# Side-chain changes in a minibinder against a DUF3221 domain-containing protein

The target is a DUF3221 domain-containing protein from Bacillaceae.

Target sequence: MKRIIFLFIFLLVGCGTSGQNGDVAEMTVTGYVLEVGERILINEKITEEEFETKTEQEIHDEYYLSSTFFSIRFVDQSVVSKLEVGQKVKIVVDGAIAESAPAQAKAREIEIVKE

Starting minibinder: GEWLLIEPFDKKKEEYKELLEEIDKAKEGDELAKKNGFILFVKKKDKDKAILDLIDDKNKKVIAEIKVDLKNFKLFVRPVDIDDFLDVMEQLNQ

Predicted starting complex, target first:
Amino acid sequence: MKRIIFLFIFLLVGCGTSGQNGDVAEMTVTGYVLEVGERILINEKITEEEFETKTEQEIHDEYYLSSTFFSIRFVDQSVVSKLEVGQKVKIVVDGAIAESAPAQAKAREIEIVKE
Amino acid sequence: GEWLLIEPFDKKKEEYKELLEEIDKAKEGDELAKKNGFILFVKKKDKDKAILDLIDDKNKKVIAEIKVDLKNFKLFVRPVDIDDFLDVMEQLNQ
Repeated sequence: MKRIIFLFIFLLVGCGTSGQNGDVAEMTVTGYVLEVGERILINEKITEEEFETKTEQEIHDEYYLSSTFFSIRFVDQSVVSKLEVGQKVKIVVDGAIAESAPAQAKAREIEIVKE
Repeated sequence: GEWLLIEPFDKKKEEYKELLEEIDKAKEGDELAKKNGFILFVKKKDKDKAILDLIDDKNKKVIAEIKVDLKNFKLFVRPVDIDDFLDVMEQLNQ
């Protein structure tokens, strides 16, 4: 019985470093904002050129499932209010990441890298 | 909520198979696991699928529903609140 819960956790939660709550090693994700709402959708592989040359639907079809939704509930509102689709951001991840399609995570901090 | 398809990395394939096999052996009404006041409960079970609840037993609330397609070997999670679910998974991972 105890092994089943460990298997469940192991399979659902990805990519920590050692330690809990990020104190040992800070994990960051850098990518482009695809959607802004109660959560933001980030993709690490889309390029700036693709925003200029592809429709929103084409971007969604290609990148949605490989993207990560981040909760921004705990991010400084002065940053949240400035978030827009197409910005490049660096996110400090808070805790566990669920290995779903799209992935699900929480943001501790967000830095808008460009402008 | 929406159903999130869990896609573990290839290196976790044997563990994924093992989990699905344990769920396949389970019966409706079983508590498959209990840790830190959280219960993994088999709510419905037939030969092709299982529905489980991840329950916070202390507060008597469902954290997430889990749907397992035993025929196609797929696992989906529907959290009630995704941030709470992630916090619970982190707690259980200790």

Nothing here is measured: structures and outcomes alike are computed predictions.

## L86A + N93V

The L86A + N93V variant is predicted to bind far less strongly than the starting design. Both positions lie in the binder's second helix, where Leu86 rests against target Ala98, Ala105 and Lys106, and Asn93 meets target Ile9. The variant cannot be placed reliably on the target. Alanine may be too short to cover the leucine's patch, though either mutation could be responsible. The starting design remains the current lead.

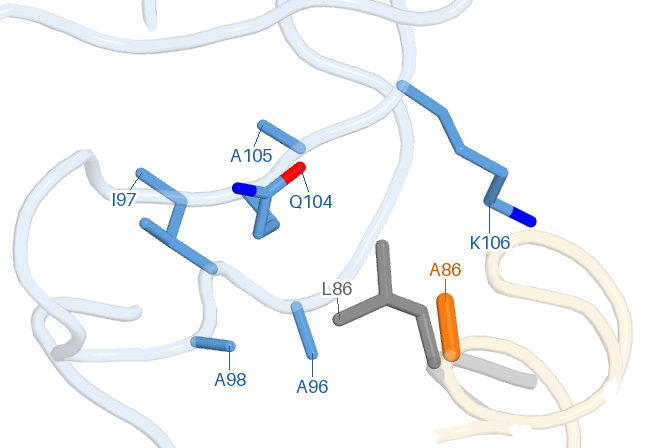
L86A, overlaid on the earlier pose near target Ala98, Ala105 and Lys106, with the old side chain gray, the new one orange and target residues blue. The close-ups each come from a single predicted structure, whose polar contacts are dashed; only those that persist from model to model count as bonds in the text.

## E2P + I6F

For E2P + I6F, modelling gives improved binding, and the variant becomes the current lead. In the binder's first strand, Ile6 touches target Leu12 and Ser100; Phe6 keeps both and adds Ala98 and Glu99. Binder loop position 2 gives up a glancing contact with target Tyr64. The broad ring plausibly makes up for losses nearby, including hydrogen bonds from binder Glu7 and Lys12 to the backbone of target Glu99 and Val13, respectively.

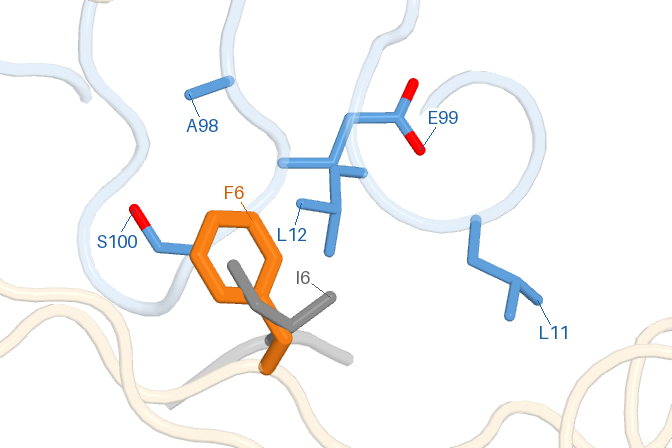
I6F with target Leu12, Ala98, Glu99 and Ser100.

## I51V + V68I

Following I51V + V68I, the modelled complex is more stable, and both mutations are carried forward. These positions, in the binder's fourth and fifth strands, have no consistent target contact before or after. The binder shifts, and its Lys12 loses contacts that include a salt bridge to target Glu99. Altered internal packing is possible, but the contacts do not explain the gain.

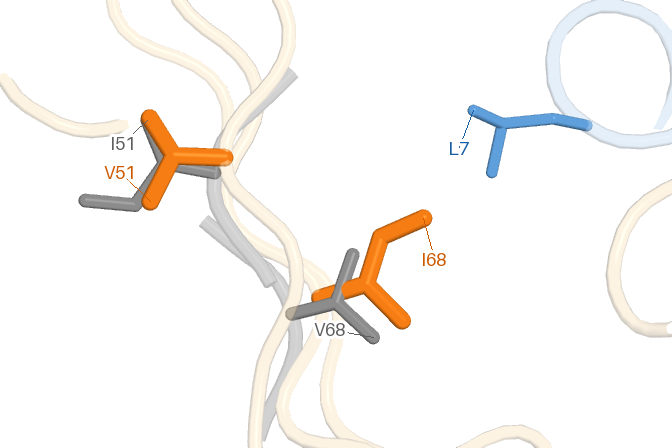
V68I and I51V with target Leu7.

## L5F + F6I + N59D + E90V

Together, L5F + F6I + N59D + E90V lower the predicted affinity, so the current lead stands. Binder Leu5 forms a backbone hydrogen bond with target Ala101, whereas Phe5 only brushes that region. Binder Ile6 touches target Leu12 and Ser100 but lacks the ring's reach to Ala98 and Glu99. In the binder's second helix, Val90 settles against target Gly95 and Ala96, while binder Leu86 leaves target Lys106. Binder loop position 59 stays unengaged. A looser first strand is one plausible cause.

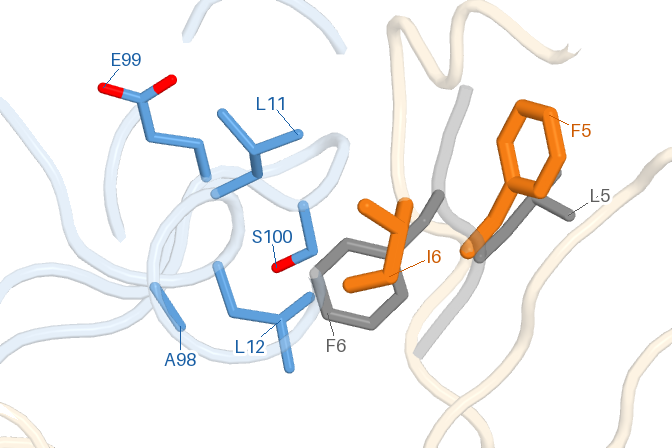
F6I and L5F with target Leu12, Ala98, Glu99 and Ser100.

## E21D + N59T

The E21D + N59T variant brings neither gain nor loss in predicted binding and is not adopted. Binder positions 21, in the first helix, and 59, in a loop, make no lasting target contact in either form. Exchanging one polar residue for another at such sites usually matters little.

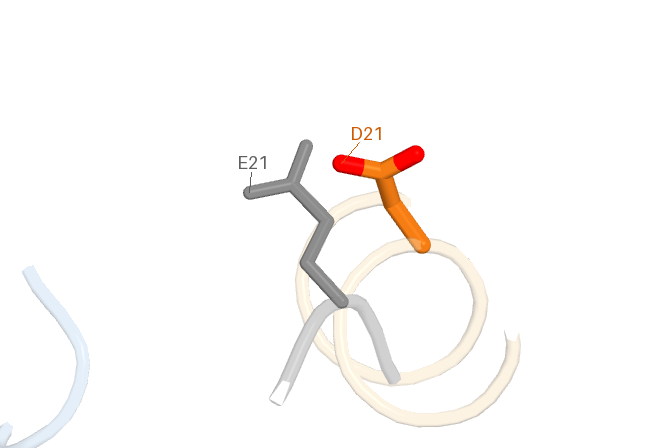
E21D, with no target residue near enough to draw.

## F6I + E18D

In the F6I + E18D variant, computed binding is greatly diminished, and the current lead is kept. Binder position 6 trades target Ala98, Glu99 and Ser100 for Leu12, and binder Asp83 loses its salt bridge to target Arg39. New contacts do not compensate: Asp18 in the binder's first helix meets target Ile4, and binder Pro2 and Leu4 reach target Phe69. Compact, branched isoleucine seems to cover the target loop less well than a flat ring.

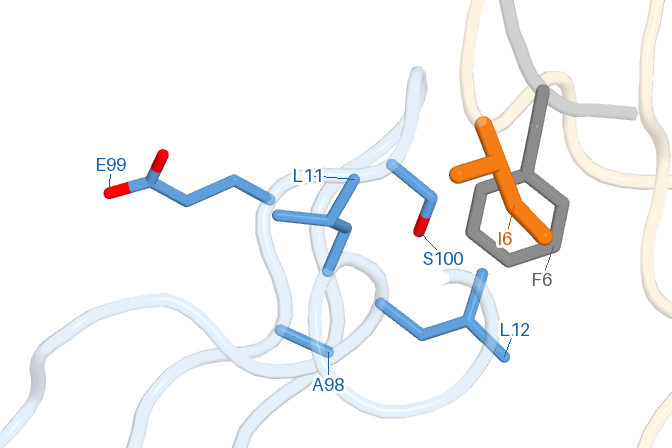
F6I beside target Leu12, Ala98, Glu99 and Ser100.

## K35E + F85R

The K35E + F85R variant is expected to bind much more weakly than the current lead and is set aside. Neither Lys35, in the binder's second strand, nor Phe85, in its second helix, holds the target steadily, yet no dependable complex emerges once they change. The contacts offer no explanation. Replacing an aromatic side chain with a charged one could disturb the binder's own fold, as could the charge reversal.

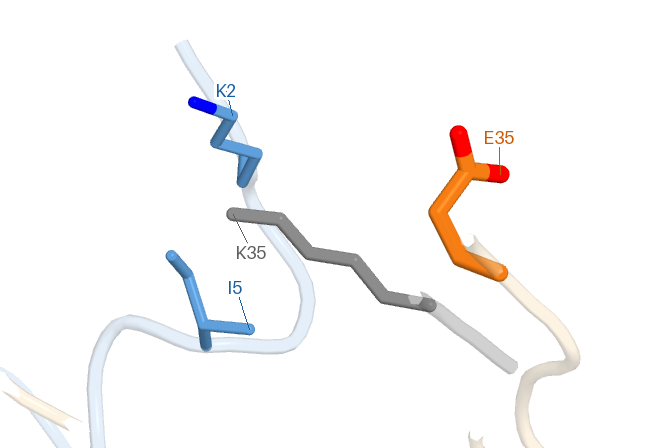
K35E, overlaid on the earlier pose, with target Lys2 and Ile5.

## E15S + K35W + L40V + D83L

For E15S + K35W + L40V + D83L, modelling gives severely impaired binding with no well-defined placement, and the variant is discarded. Asp83, in the binder's second helix, forms salt bridges with target Arg39 and Arg73 and a hydrogen bond with target Ser71. Leucine can supply none of these. Shortening Leu40 in the binder's third strand may also cost its contact with target Phe8, while binder positions 15 and 35 have no steady contacts to lose. The missing carboxylate is the likeliest cause, though it is not tested alone.

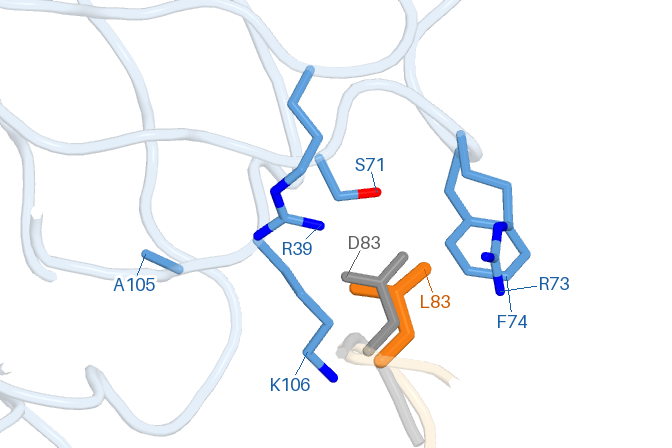
D83L, overlaid on the earlier pose, with target Arg39, Ser71, Arg73 and Lys106.

## K12V + E15I + L75W + F85Y

After K12V + E15I + L75W + F85Y, the predicted complex is less stable, so the current lead stays. None of these binder positions engages the target consistently beforehand, and Val12 and Ile15 still do not. Trp75, in the binder's sixth strand, now lies against target Phe10, and binder Tyr85 grazes target Leu11. The binder also moves, bringing its Leu19 and Met89 against those two target residues. The added hydrophobic contact may come at the expense of overall fit.

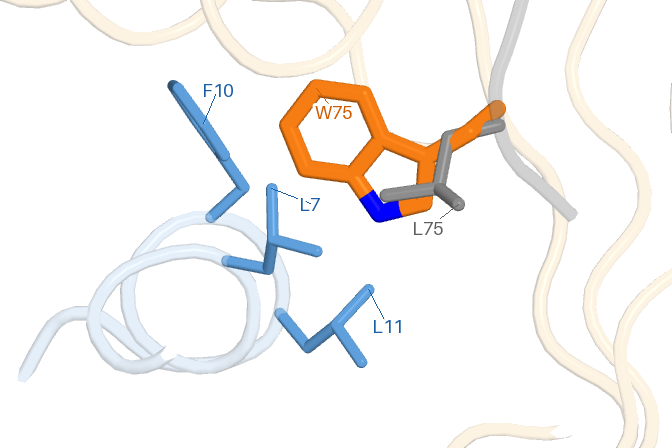
L75W with target Leu7, Phe10 and Leu11.

## L5N + K25N

L5N + K25N leaves the binder no more or less sticky toward the target in the prediction, and the pair is not retained. Binder Asn5 makes the same hydrogen bond to target Ala101 as Leu5. That bond joins two backbones, which probably explains why a polar side chain serves as well as a hydrophobic one. Position 25, in the binder's first helix, remains outside the interface.

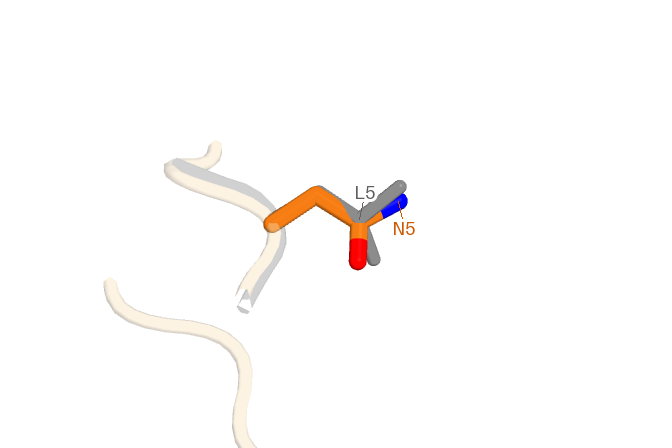
L5N, with no target residue within drawing range.

## P2E + L5P

The P2E + L5P variant is level with the current lead in computed binding and does not replace it. Binder position 2 is unengaged either way, and binder Pro5 preserves the backbone bond to target Ala101. Since proline has no amide hydrogen, it presumably contributes its carbonyl oxygen. Binder Ile82 and Asp83 lose target Arg39 while binder Leu92 gains target Ile9, with no evident net effect.

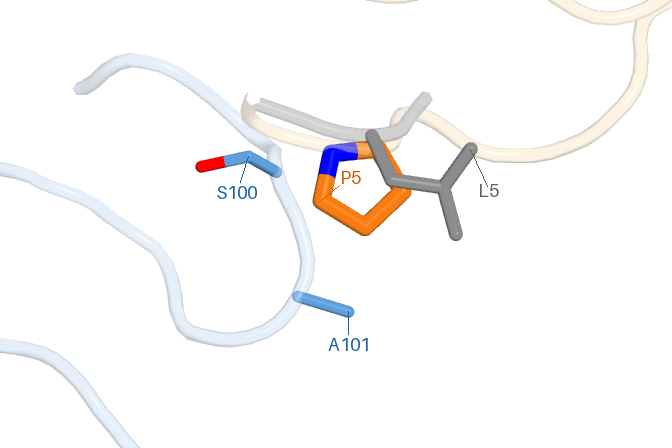
L5P with target Ser100 and Ala101.

## L4I + F6I

With L4I + F6I, predicted binding is sharply reduced, and the variant is rejected. In the current lead, Leu4 leans on target Gln104 and Phe6 covers target Ala98 through Ser100; the variant finds no convincing position. Isoleucine branches close to the backbone, and placing it at both sites may spoil the first strand's fit despite preserving its hydrophobicity.

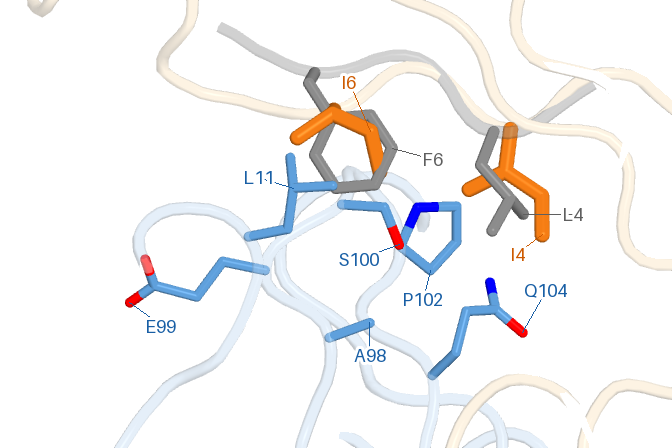
F6I and L4I with target Ala98, Glu99, Ser100 and Gln104.

## D81E + I82W

The D81E + I82W variant is predicted to bind far less strongly than the current lead, which stands. Binder Asp81, in the loop before the second helix, pairs with target Arg73, and binder Ile82 nestles against target Arg39 and Gln104. The variant has no trustworthy bound arrangement. Because charge is conserved, the longer acid, the bulky indole or both may exceed the room available.

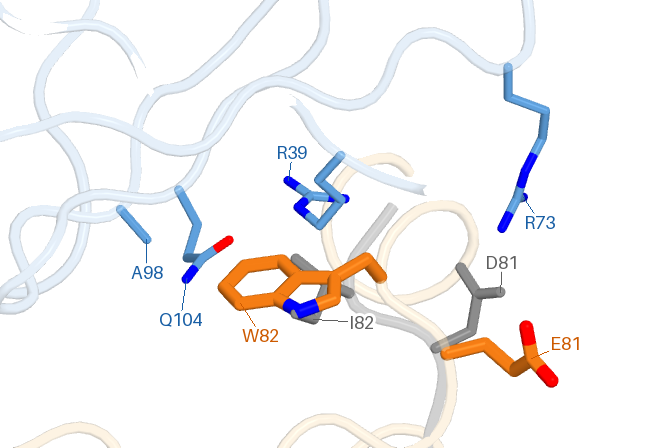
I82W and D81E, overlaid on the earlier pose, with target Arg39, Arg73 and Gln104.

## F6I + K12D + E15K + N93E

For F6I + K12D + E15K + N93E, the calculation shows much poorer binding, and nothing is carried forward. Binder position 6 loses target Ala98. The other three binder sites, previously free, approach the target: Lys15 meets target Leu7 and Phe10, Glu93 meets target Ile9 and Val13, and Asp12 sits near the like charge of target Glu99. The binder shifts and gains backbone hydrogen bonds to that glutamate. Repulsion and the loss of the ring may outweigh these additions.

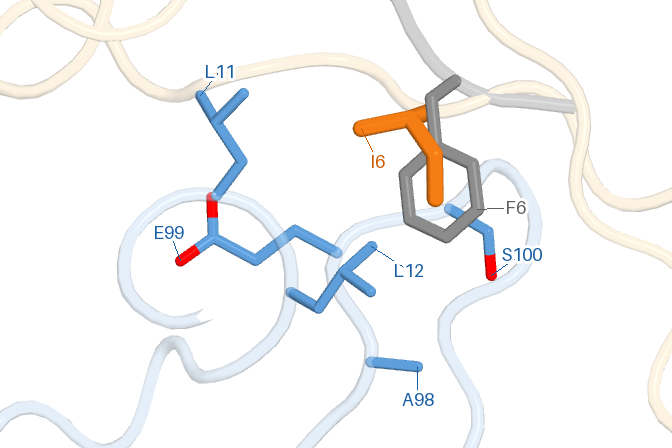
F6I near target Leu12, Ala98, Glu99 and Ser100.

## L4I + L5E + L75I + M89T

Following L4I + L5E + L75I + M89T, the modelled complex is far less stable, leaving the current lead in place. Binder Ile4 keeps target Gln104 and adds Ser100, and binder Glu5 retains the backbone bond. Binder Ile75 newly reaches target Leu12, while binder position 89 swaps a light touch on that leucine for target Ile9 and Val13. Elsewhere, binder Ile82 and Asp83 lose target Arg39, but P2E + L5P tolerates the same loss. The contacts therefore do not account for so large a drop.

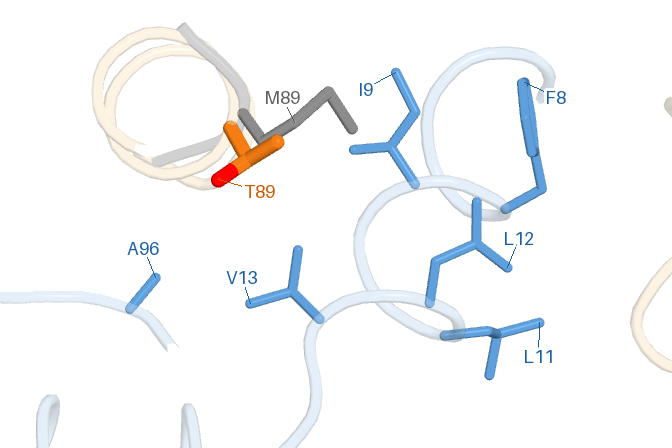
M89T with target Ile9, Leu12 and Val13.

## L5N + F41K + V80N + E90G

L5N + F41K + V80N + E90G raises the predicted affinity, and this variant becomes the current lead. Binder Asn5 keeps the backbone bond to target Ala101. Binder positions 41, in the third strand, and 80, in a loop, stay clear of the target, and binder Gly90 only skims target Ala96, as the glutamate does. Elsewhere, binder Ala33 and Leu54 gain target Lys2 and Phe6, respectively, while binder Leu86 loses target Lys106. The benefit may be indirect, through better seating of the target's N-terminal helix, and no single mutation can claim it.

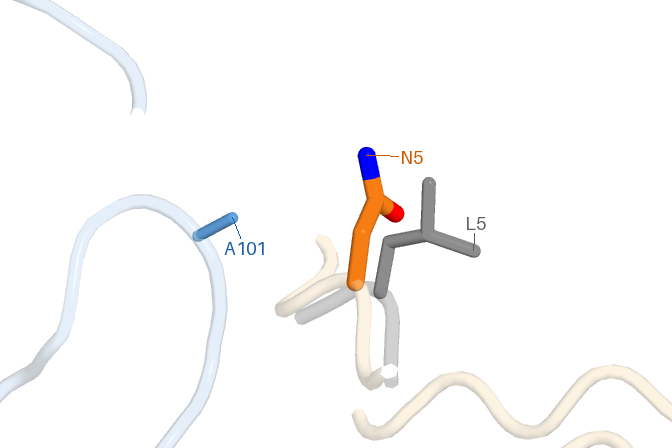
L5N with target Ala101.

## N5L + E15S + A33M + D87V

The N5L + E15S + A33M + D87V variant is dropped, as its predicted binding is weaker. In the binder's second helix, Val87 cannot reproduce the salt bridge from Asp87 to target Lys106. The binder also shifts along the target helix: its position 33 moves from target Lys2, Ile5 and Phe6 to Ile4 and Phe8, its position 15 moves from target Leu11 to Phe10, and its Tyr16 loses target Phe8 and Leu11. Binder Leu5 keeps the backbone bond. The lost charge pair and the larger methionine may both contribute.

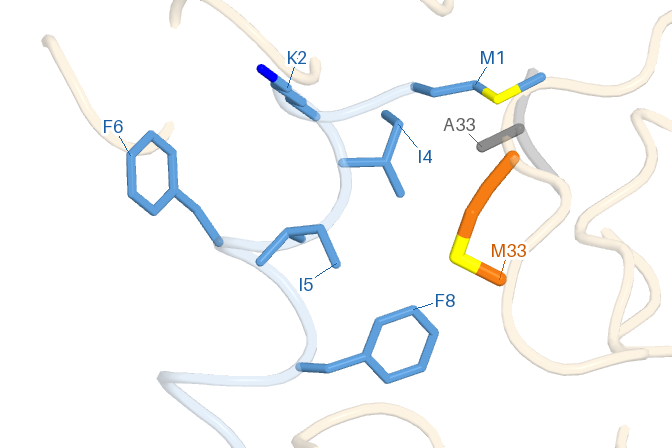
A33M with target Lys2, Ile4, Ile5, Phe6 and Phe8.

## L4G + L19V + K35E + L86M

In the L4G + L19V + K35E + L86M variant, computed binding is greatly diminished, and the current lead is retained. All four binder residues serve the interface: Leu4 at target Gln104, Leu19 at target Phe8, Lys35 at target Phe6, and Leu86 at target Ile97, Ala98, Gln104 and Ala105. No reliable complex is obtained after the changes. Trimming or reshaping so many contacts probably removes too much complementary surface, but their shares cannot be separated.

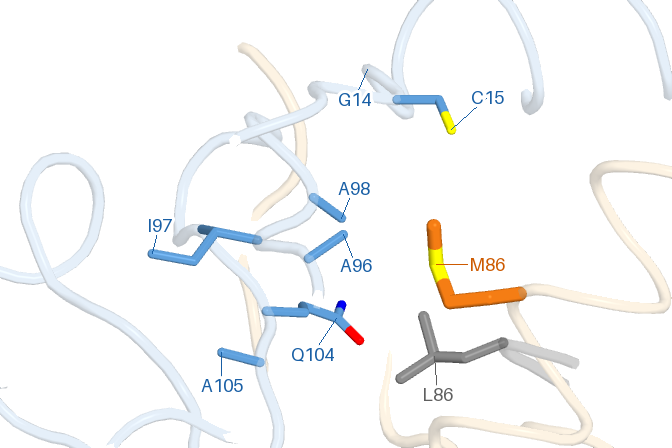
L86M with target Ile97, Ala98, Gln104 and Ala105.

## The resulting design and what the target wants

The best design combines E2P + I6F, I51V + V68I and L5N + F41K + V80N + E90G. It is predicted to bind far better than the start, with a confidently modelled interface.

Final sequence: GPWLNFEPFDKKKEEYKELLEEIDKAKEGDELAKKNGFILKVKKKDKDKAVLDLIDDKNKKVIAEIKIDLKNFKLFVRPNDIDDFLDVMGQLNQ

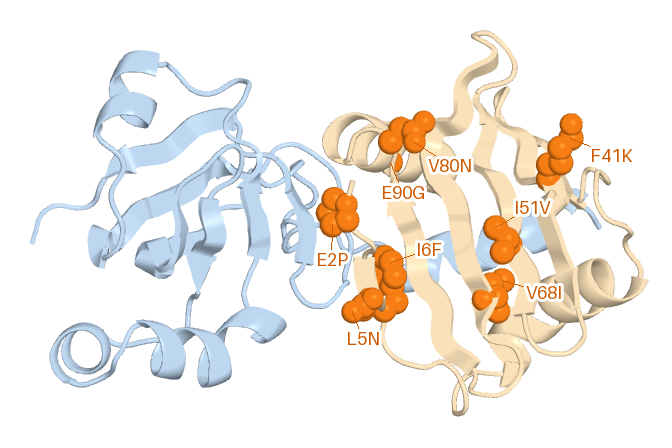
The whole final complex, with the target pale blue, the binder pale orange and side chains that differ from the start as orange spheres.

Along the target's Ala98 to Gln104 segment, the predictions favor a binder strand carrying Leu4 and an aromatic Phe6. Every variant that returns position 6 to isoleucine fares worse, although that mutation is never made alone. Binder position 5 bonds through its backbone and accepts leucine, asparagine or proline, while the variant with phenylalanine there loses the bond.

Against target Arg39, Arg73 and Lys106, the predictions favor short acidic side chains, binder Asp81, Asp83 and Asp87, beside the medium-sized aliphatic Ile82 and Leu86. The target's hydrophobic N-terminal helix is best matched by a largely nonpolar surface that includes binder Tyr16, Leu19, a small Ala33, Leu40, Leu54, Leu75, Met89 and Leu92.

Since all mutations come in groups, the cautions are inferences. The predictions argue against neutralizing binder Asp83 or Asp87, enlarging its positions 81 and 82, replacing its Leu4 or Leu86, and placing an acid at its position 35 or close to target Glu99. They favor matching shape and charge across these three regions over simply adding hydrophobic contact.